# A nanobody against a Phycisphaerae peroxiredoxin

A proline in a surface loop, flanked by serine and valine, was the landmark of this site on the thioredoxin-dependent peroxiredoxin from Phycisphaerae. Around it lay lysines, arginines and acidic residues. All structures and binding effects described here were computed, not measured.

Target sequence: MPLLKVGAKIPAFLLKDSKGKAFGSSDLKGRYCVIYFYPRDDTPGCTMEACEFRDLSKTFEKLDVEIFGVSSDSADSHVKFSDKFSLNFRLIVDTPDKLGRSPFAMKLGVWQRKIMYGKNYMGVVRTTFLISPVGTVAQRWDKVKPEGHAKEVAQTIADLKKGVKAIKRAANKVAAQEKKSKAAK

Starting nanobody: QVQLVESGGGSVQAGGSLRLSCAASGSSISKMAVGWYRQAPGKQRELVAAITRSGDESYADFVKGRFTISRDNAKNTVYLQMNSLKPEDTAVYYCKAREFRGRYSGGSEDYWGQGTQVTVSS

Predicted starting complex, target first:
């Protein structure tokens, strides 16, 4: 499956978080959501990424953004990971299928061929999606490097929101000028 | 306890305009994310537009540029301005409000209106 494109509608899904609570495509509606895919709980890179998202929780709150981390680790593993590092966002269980694959990662094109130490294998490529309040991909980060990524995501969302405001102000200014020109006639 | 009442539906000719209203009671709309959904006969309900608690507007691709969602906190009401209407826009339109319990994580509560019919004739 190719990576889900920017602008595309996120496909229907229904999963559970580490506490057994439902997490489905409907839960992505009504606010911006960040879904980040990481290979495995409690490894150096994945821990750095999670802790940086945790540390920016106030920033994401001000942006009205919710964060979800996704891996194929068990609910119990997620609970231990979250407790160990005091994580403050939901971790989602992408339960492996009969062949050990990650079905949600596959559905979004995140399950890809990787080469490590000269060997090919299939796995989760570190990927982050920003999902709009109507459930479309607003931004995507591919082959993510953990260090500094959470700051990069927060900054991109802030810039995106500023850009939308600037477009709105320009349109209002043009409309106001047009009205003024008509009144002068 | 939270109630949503849609109004402003009706029949118009193609190219016309309608403004839908979603009036809320029992809680402040400023604390909620609100979406407009539509359902045509034999089709699944689909999200058309949303406005977040912080006021970010988002639109489905098929209505982009024709519809505008807005919120008036003083009237506790969310609007959907629908311009350049097409026969394909014919549907029952529903508003949905989502009240978040806690800080963006964990539970939320969804409230639906009863819907308002929009009919666009050629």
């Amino acid at each position: 499956m190719p990576l889900l494109k920017v602008g595309a509608k996120i496909p229907a899904f229904l999963l559970k978080d580490s506490k057994g609570k439902a997490f489905g495509s409907s839960d992505l509606k009504g606010r911006y959501c960040v879904i980040y895919f990481y290979p495995r709980d409690d490894t150096p890179g994945c821990t750095m990424e999670a802790c940086e998202f945790r540390d920016l929780s106030k920033t994401f709150e001000k942006l009205d953004v919710e964060i979800f981390g996704v891996s194929s680790d068990s609910a119990d593993s997620h609970v231990k990971f979250s407790d160990k590092f005091s994580l403050n966002f939901r971790l989602i269980v992408d339960t492996p299928d009969k062949l050990g694959r990650s079905p949600f990662a596959m559905k979004l094109g995140v399950w890809q061929r990787k080469i490590m130490y000269g060997k090919n294998y299939m796995g989760v490529v570190r990927t982050t999606f920003l999902i709009s309040p109507v459930g479309t991909v607003a931004q995507r980060w591919d082959k993510v490097k953990p260090e500094g990524h959470a700051k990069e995501v927060a900054q991109t969302i802030a810039d995106l929101k500023k850009g939308v405001k600037a477009i709105k102000r320009a349109a209002n200014k043009v409309a106001a000028q047009e009205k003024k020109s008509k009144a002068a006639k | 306890q939270v109630q949503l009442v849609e109004s402003g539906g009706g029949s118009v000719q193609a190219g016309g305009s309608l403004r839908l209203s979603c009036a809320a009671s029992g809680s402040s709309i400023s604390k909620m994310a609100v979406g407009w959904y539509r359902q045509a006969p034999g089709k699944q309900r689909e999200l058309v537009a949303a406005i977040t608690r912080s006021g970010d507007e988002s639109y489905a691709d098929f209505v982009k540029g024709r519809f505008t969602i807005s919120r008036d906190n003083a009237k506790n009401t969310v609007y959907l301005q629908m311009n350049s209407l097409k026969p394909e826009d014919t549907a029952v339109y529903y508003c949905k409000a989502r009240e978040f319990r806690g800080r963006y994580s964990g539970g939320s509560e969804d409230y639906w209106g009863q819907g308002t019919q929009v009919t666009v004739s050629s």

Numbering is sequential along each chain, with no antibody scheme. At the start, the nanobody's CDR2 lay over that proline, the target's P133, while CDR1 and CDR3 met the target's S26–R31 stretch. Each step was compared with the parent sequence, the best design up to that point.

## Step 1: D110→E

With D110→E in CDR3, predicted affinity fell sharply. Neither acid kept a lasting contact with the target. Elsewhere, the binder's R98 gained a salt bridge to the target's D27, and the binder's Y104 a hydrogen bond to the backbone of the target's N88. These contacts did not explain the loss, and D110 stayed.

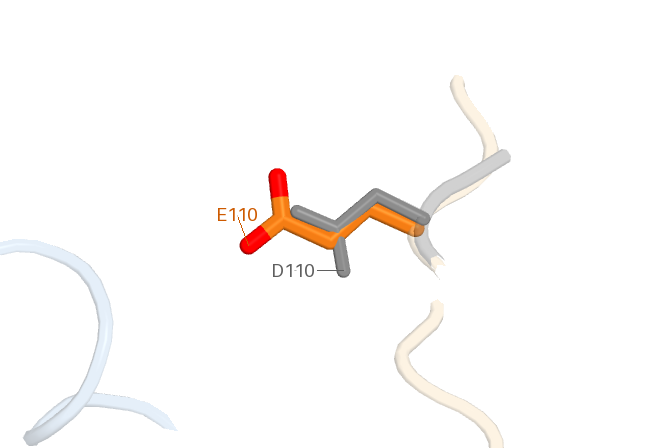
D110→E, with no target residue near enough to draw; close-ups show the old side chain in gray, the new in orange and target residues in blue. These views use one predicted model apiece and draw its polar contacts as dashes; the text follows the consensus of the predictions, so the two can differ.

## Step 2: G107→D

Predicted affinity rose with G107→D in CDR3. Glycine had only grazed the target's K21, whereas aspartate formed a salt bridge with it. The backbone of the binder's G106 also hydrogen-bonded to K21, and the binder's Y104 engaged the target's N88 backbone and F89. Pairing the lysine with an acid probably helped anchor the loop. D107 entered the parent sequence.

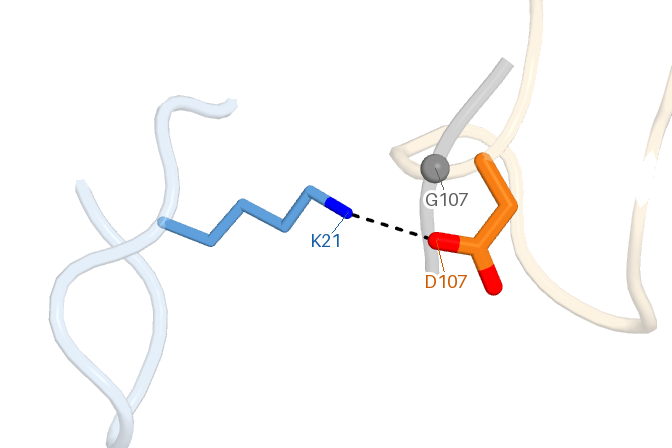
G107→D with the target's K21.

## Step 3: T52→D

The CDR2 substitution T52→D brought a steep fall in predicted affinity. Threonine had rested against the target's P133, but the variant could not be placed reliably. A carboxylate is costly to strip of water and probably suited the nonpolar ring poorly. T52 was retained.

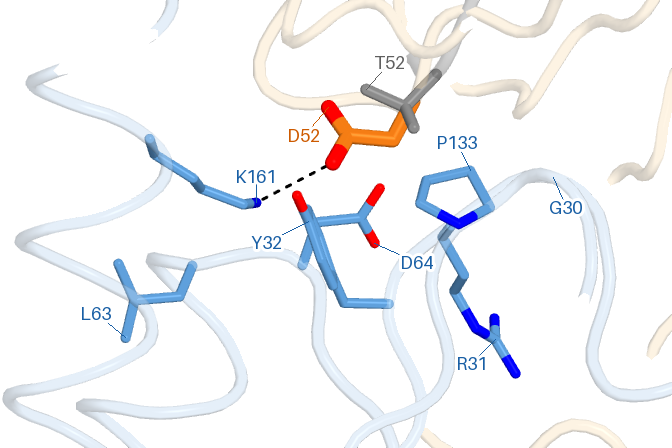
T52→D with target residues including Y32, D64 and P133.

## Step 4: D56→G and R103→Y

When D56→G in CDR2 was combined with R103→Y in CDR3, predicted affinity fell heavily. Aspartate had leaned on the target's Y32 and formed a salt bridge with its K161, while arginine had brushed the target's R31, S57, E61 and E66. No dependable binding arrangement emerged. Losing the acid was a plausible cause, but the substitutions were not separated, and both were discarded.

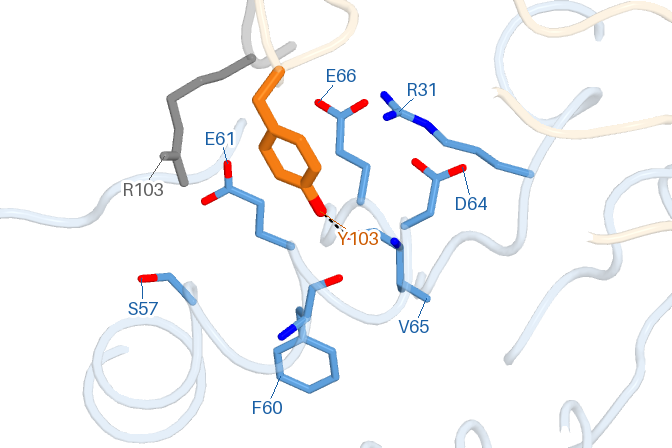
R103→Y with target residues including R31, S57, E61 and E66.

## Step 5: R103→G

On its own, R103→G in CDR3 made predicted affinity fall. Of arginine's light contacts, glycine kept only a faint one with the target's E66. The binder's S54 gained a hydrogen bond to the target's D64, without compensating. Removing the side chain may have left surface uncovered or loosened the loop, and R103 remained.

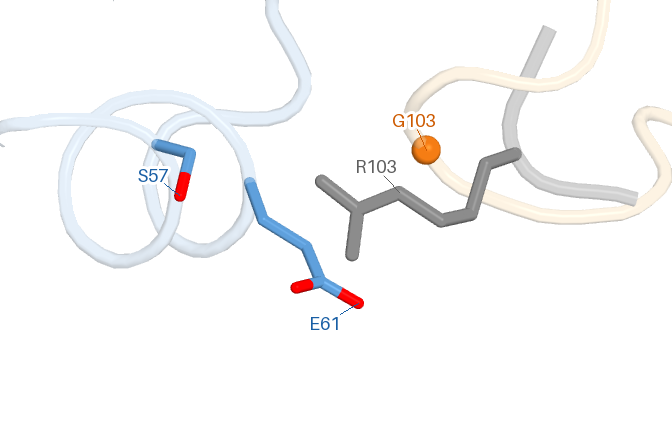
R103→G with the target's S57 and E61.

## Step 6: D56→T and S105→M

Predicted affinity fell far with D56→T in CDR2 and S105→M in CDR3, and the modelled placement became uncertain. Threonine lacked the charge to pair with the target's K161. Methionine lacked the hydroxyl with which serine had hydrogen-bonded to the target's E66 and R90. Either change could have been responsible, and neither was kept.

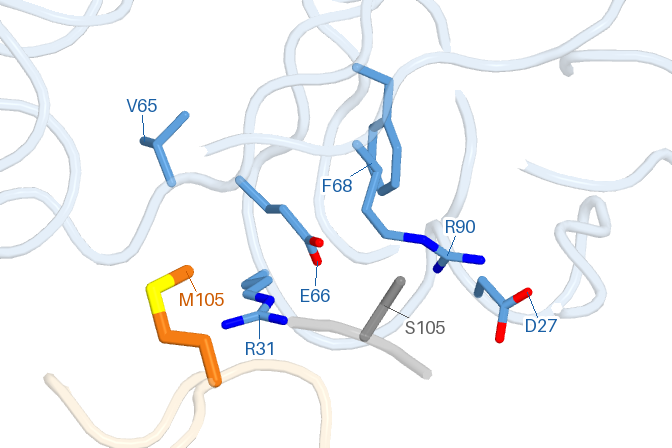
S105→M, laid onto the earlier design's pose, with target residues including E66, F68 and R90.

## Step 7: A33→G and Y59→F

Pairing A33→G in CDR1 with Y59→F in CDR2 led to a large fall in predicted affinity. Alanine had fitted against the target's G30, which glycine scarcely reached. Both aromatics at binder position 59 merely skimmed the target's V134, and the binder's Y104 lost its packing against the target's R90. The missing methyl may have left a gap, though its effect was not isolated. The parent sequence stood.

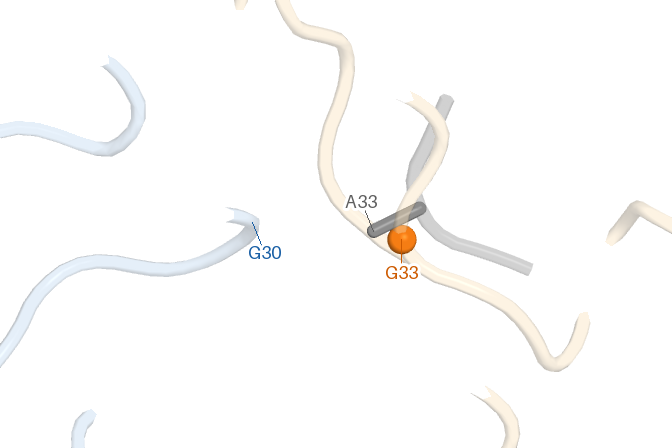
A33→G with the target's G30.

## Step 8: R98→E

After R98→E in CDR3, predicted affinity fell drastically. Arginine had hydrogen-bonded to the backbone of the target's S26 and K29, and with glutamate no credible complex was found. Backbone carbonyls need donors, which a carboxylate cannot supply, so an anchor had probably been removed. R98 stayed.

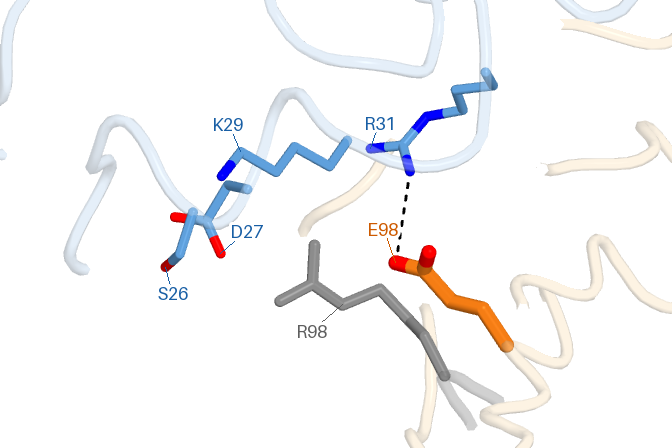
R98→E with the target's S26, D27, K29 and R31.

## Step 9: S58→N

A fall in predicted affinity followed S58→N in CDR2. Asparagine still lay against the target's P133 and V134 but lost serine's hydrogen bond to the target's S132. The binder's A50 also slipped off P133. Polarity alone was apparently not enough here, and the substitution was dropped.

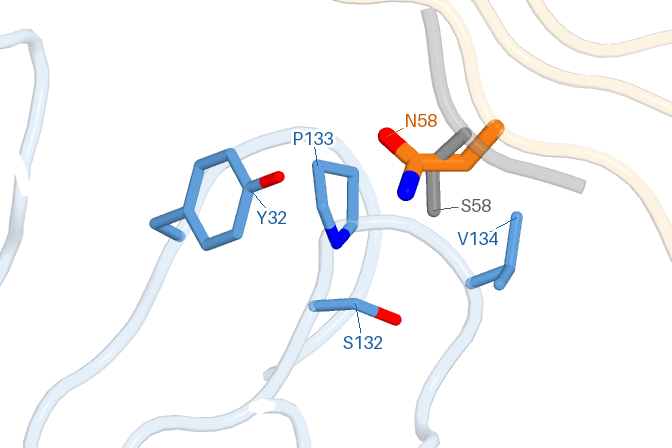
S58→N with the target's Y32, S132, P133 and V134.

## Step 10: Y104→W

The CDR3 substitution Y104→W left predicted affinity about level. Tryptophan preserved tyrosine's packing against the target's N88, F89 and R90 and reached its E66, but gave up the hydrogen bond to the N88 backbone. The broader ring may have offset the lost bond. Y104 was kept.

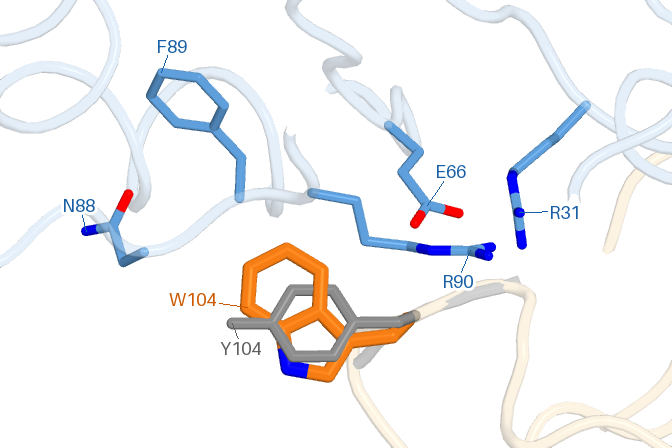
Y104→W with target residues including E66, N88, F89 and R90.

## Step 11: E57→M

Predicted affinity hardly moved with E57→M in CDR2. Methionine lay along the target's K168 as glutamate had, without the salt bridge, and the binder's R103 settled against the target's E61. The charge pair seemed to contribute little, perhaps because water screened it. The parent sequence kept E57.

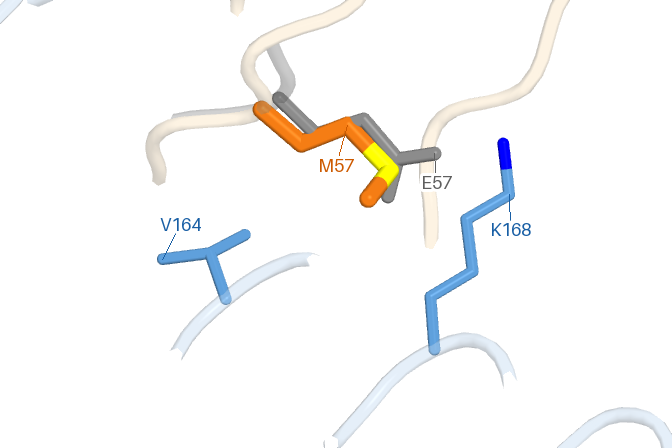
E57→M with the target's V164 and K168.

## Step 12: S105→Y

With S105→Y in CDR3, predicted affinity fell. Serine's hydrogen bonds to the target's E66 and R90 vanished, and tyrosine only grazed the target's N88 and F89. The neighbouring binder residue Y104 lost its hold on the target's N88 backbone, F89 and R90. Bulk probably displaced this part of the loop, a reading that also fitted methionine in step 6. S105 remained.

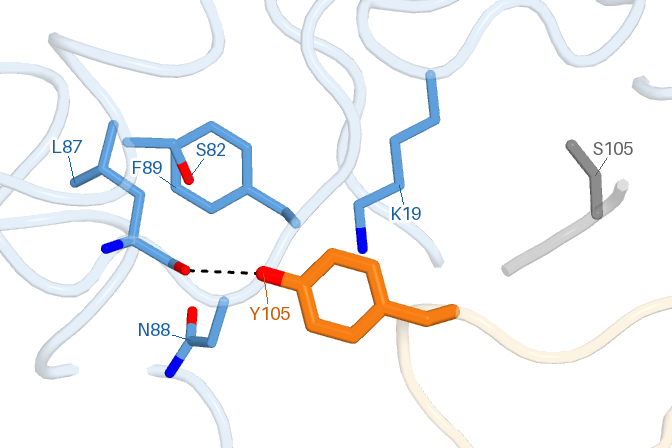
S105→Y, with the old binder laid onto the new pose, beside target residues including N88 and F89.

## Step 13: S58→D

For S58→D in CDR2, predicted affinity rose. Aspartate kept serine's hydrogen bond to the target's S132 and its packing against P133 and V134, and added a hydrogen bond to the V134 backbone. A carboxylate accepts through both oxygens, which may explain why it suited this loop better than the similarly sized asparagine. The binder's S54 also bonded to the target's D64, though it had done so in weaker variants too. D58 was carried forward.

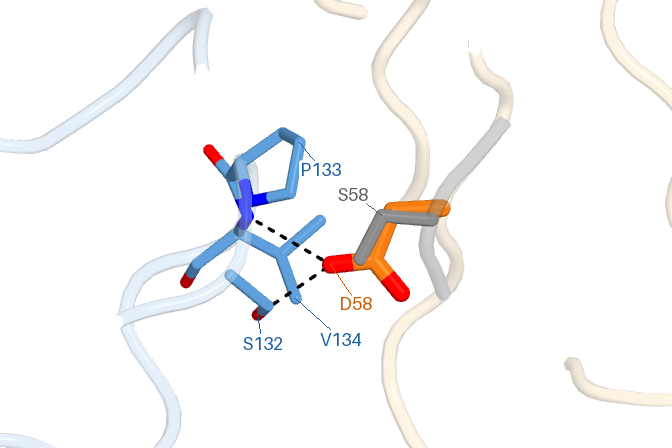
S58→D with the target's S132, P133 and V134.

## Step 14: R103→L

Substituting R103→L in CDR3 made little difference to predicted affinity. In the current parent sequence, arginine hydrogen-bonded to the target's R31 through its own backbone. Leucine preserved that bond and rested against the target's E61. Alongside the glycine result, this suggested that having a side chain mattered more than its charge. R103 was retained.

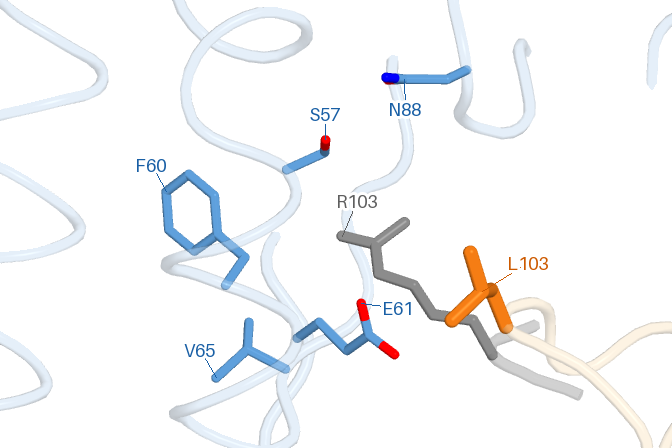
R103→L with target residues including S57, F60 and E61.

## Step 15: D56→E and F100→W

Together, D56→E in CDR2 and F100→W in CDR3 made predicted affinity rise. Glutamate maintained the contact with the target's Y32 and the salt bridge to its K161. Tryptophan, like phenylalanine, lay against the target's R31. Elsewhere, the binder's R103 gained a salt bridge to the target's E61 and the binder's S105 met the target's D27, while the binder's S54 let go of the target's D64. A longer acid or a broader ring beside arginine could have helped, but neither was tested alone. Both joined the parent sequence.

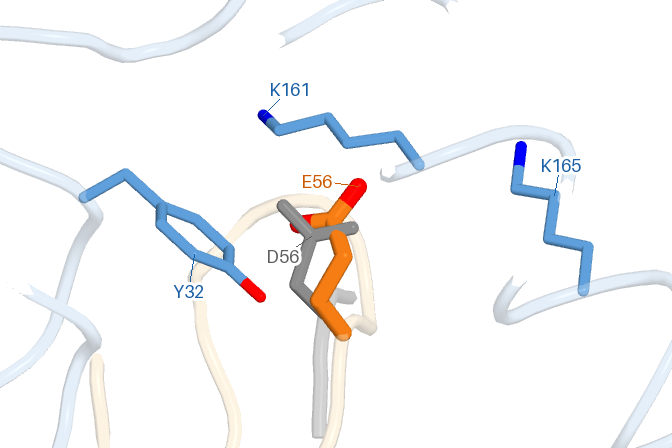
D56→E with the target's Y32, K161 and K165.

## Step 16: R98→H

Predicted affinity fell steeply with R98→H in CDR3. Histidine made no persistent target contact in place of arginine's bonds to the target's S26 and K29 backbone. The binder's R103 also traded its bonds with the target's R31, S57 and E61 for one to the target's V65 backbone. Like glutamate, histidine probably lacked the reach and donor arrangement of arginine, so R98 stayed.

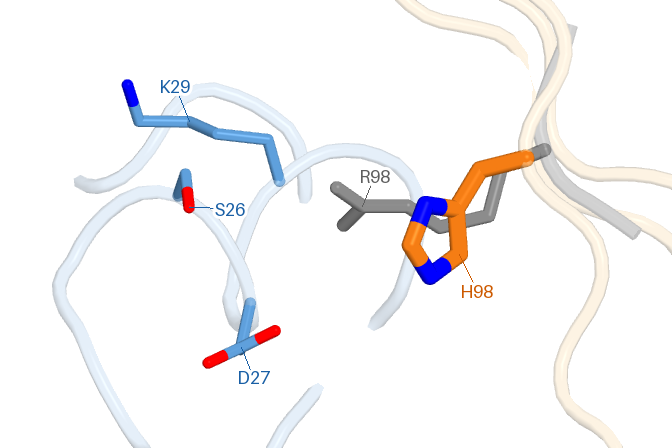
R98→H with the target's S26, D27 and K29.

## Step 17: A33→H and T52→Y

Combining A33→H in CDR1 with T52→Y in CDR2 produced a large fall in predicted affinity. Alanine and threonine had sat against the target's G30 and P133, respectively, and the variant had no trustworthy placement. The rings may have crowded these close contacts, although their separate effects were unknown. Neither was adopted.

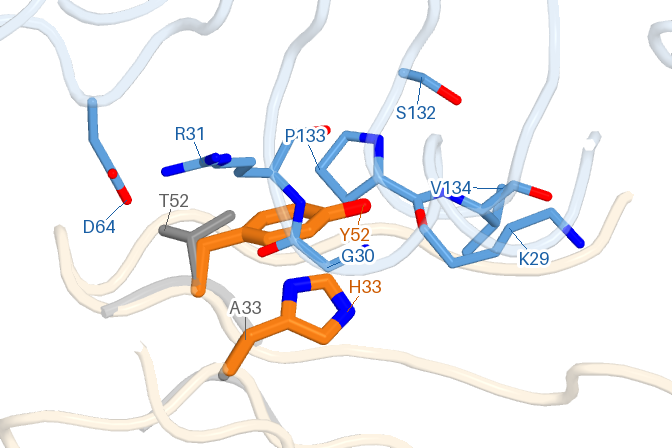
T52→Y and A33→H, laid onto the earlier design's pose, with target residues including G30, R31 and P133.

## The resulting design

The best design carried G107→D, S58→D, D56→E and F100→W. Its predicted affinity was far above that of the start, and its interface was modelled with confidence. The binder's G106 still bonded to the target's K21, although the D107 salt bridge was no longer among the final contacts.

Final nanobody: QVQLVESGGGSVQAGGSLRLSCAASGSSISKMAVGWYRQAPGKQRELVAAITRSGEEDYADFVKGRFTISRDNAKNTVYLQMNSLKPEDTAVYYCKAREWRGRYSGDSEDYWGQGTQVTVSS

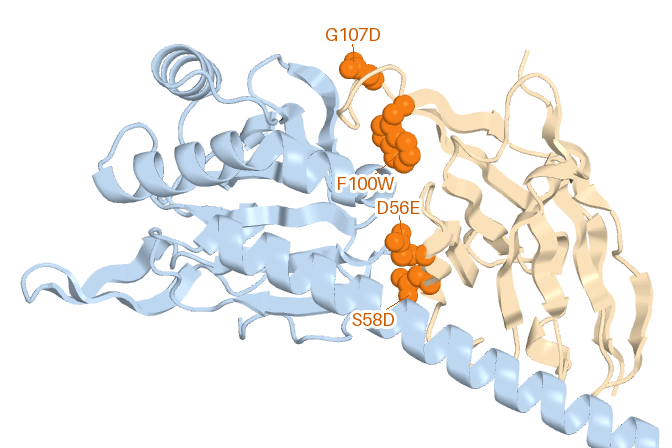
The whole final complex, with the target pale blue, the binder pale orange and side chains that differ from the start as orange spheres.

## What this target wanted

The predictions favored a close fit around the target's P133, supplied by the binder's A50 and T52, with aspartate at binder position 58 bonding to the target's S132 and V134. They also favored arginine at binder position 98 for the target's S26 and K29 backbone, a small serine at 105 for the target's E66 and R90, and aspartate at 107 near the target's K21.

Paired substitutions gave weaker support for an acid at binder position 56 facing the target's K161, alanine at 33 against its G30, and tryptophan at 100 against its R31. There was more latitude at binder positions 57 (glutamate or methionine), 103 (arginine or leucine) and 104 (tyrosine or tryptophan).

In the binder, the predictions argued against replacing R98, placing an acid at 52, asparagine at 58, glycine at 103 or bulk at 105, and probably against large rings at 33 and 52. They also disfavored lengthening D110 to glutamate, even though it had no lasting hold on the target.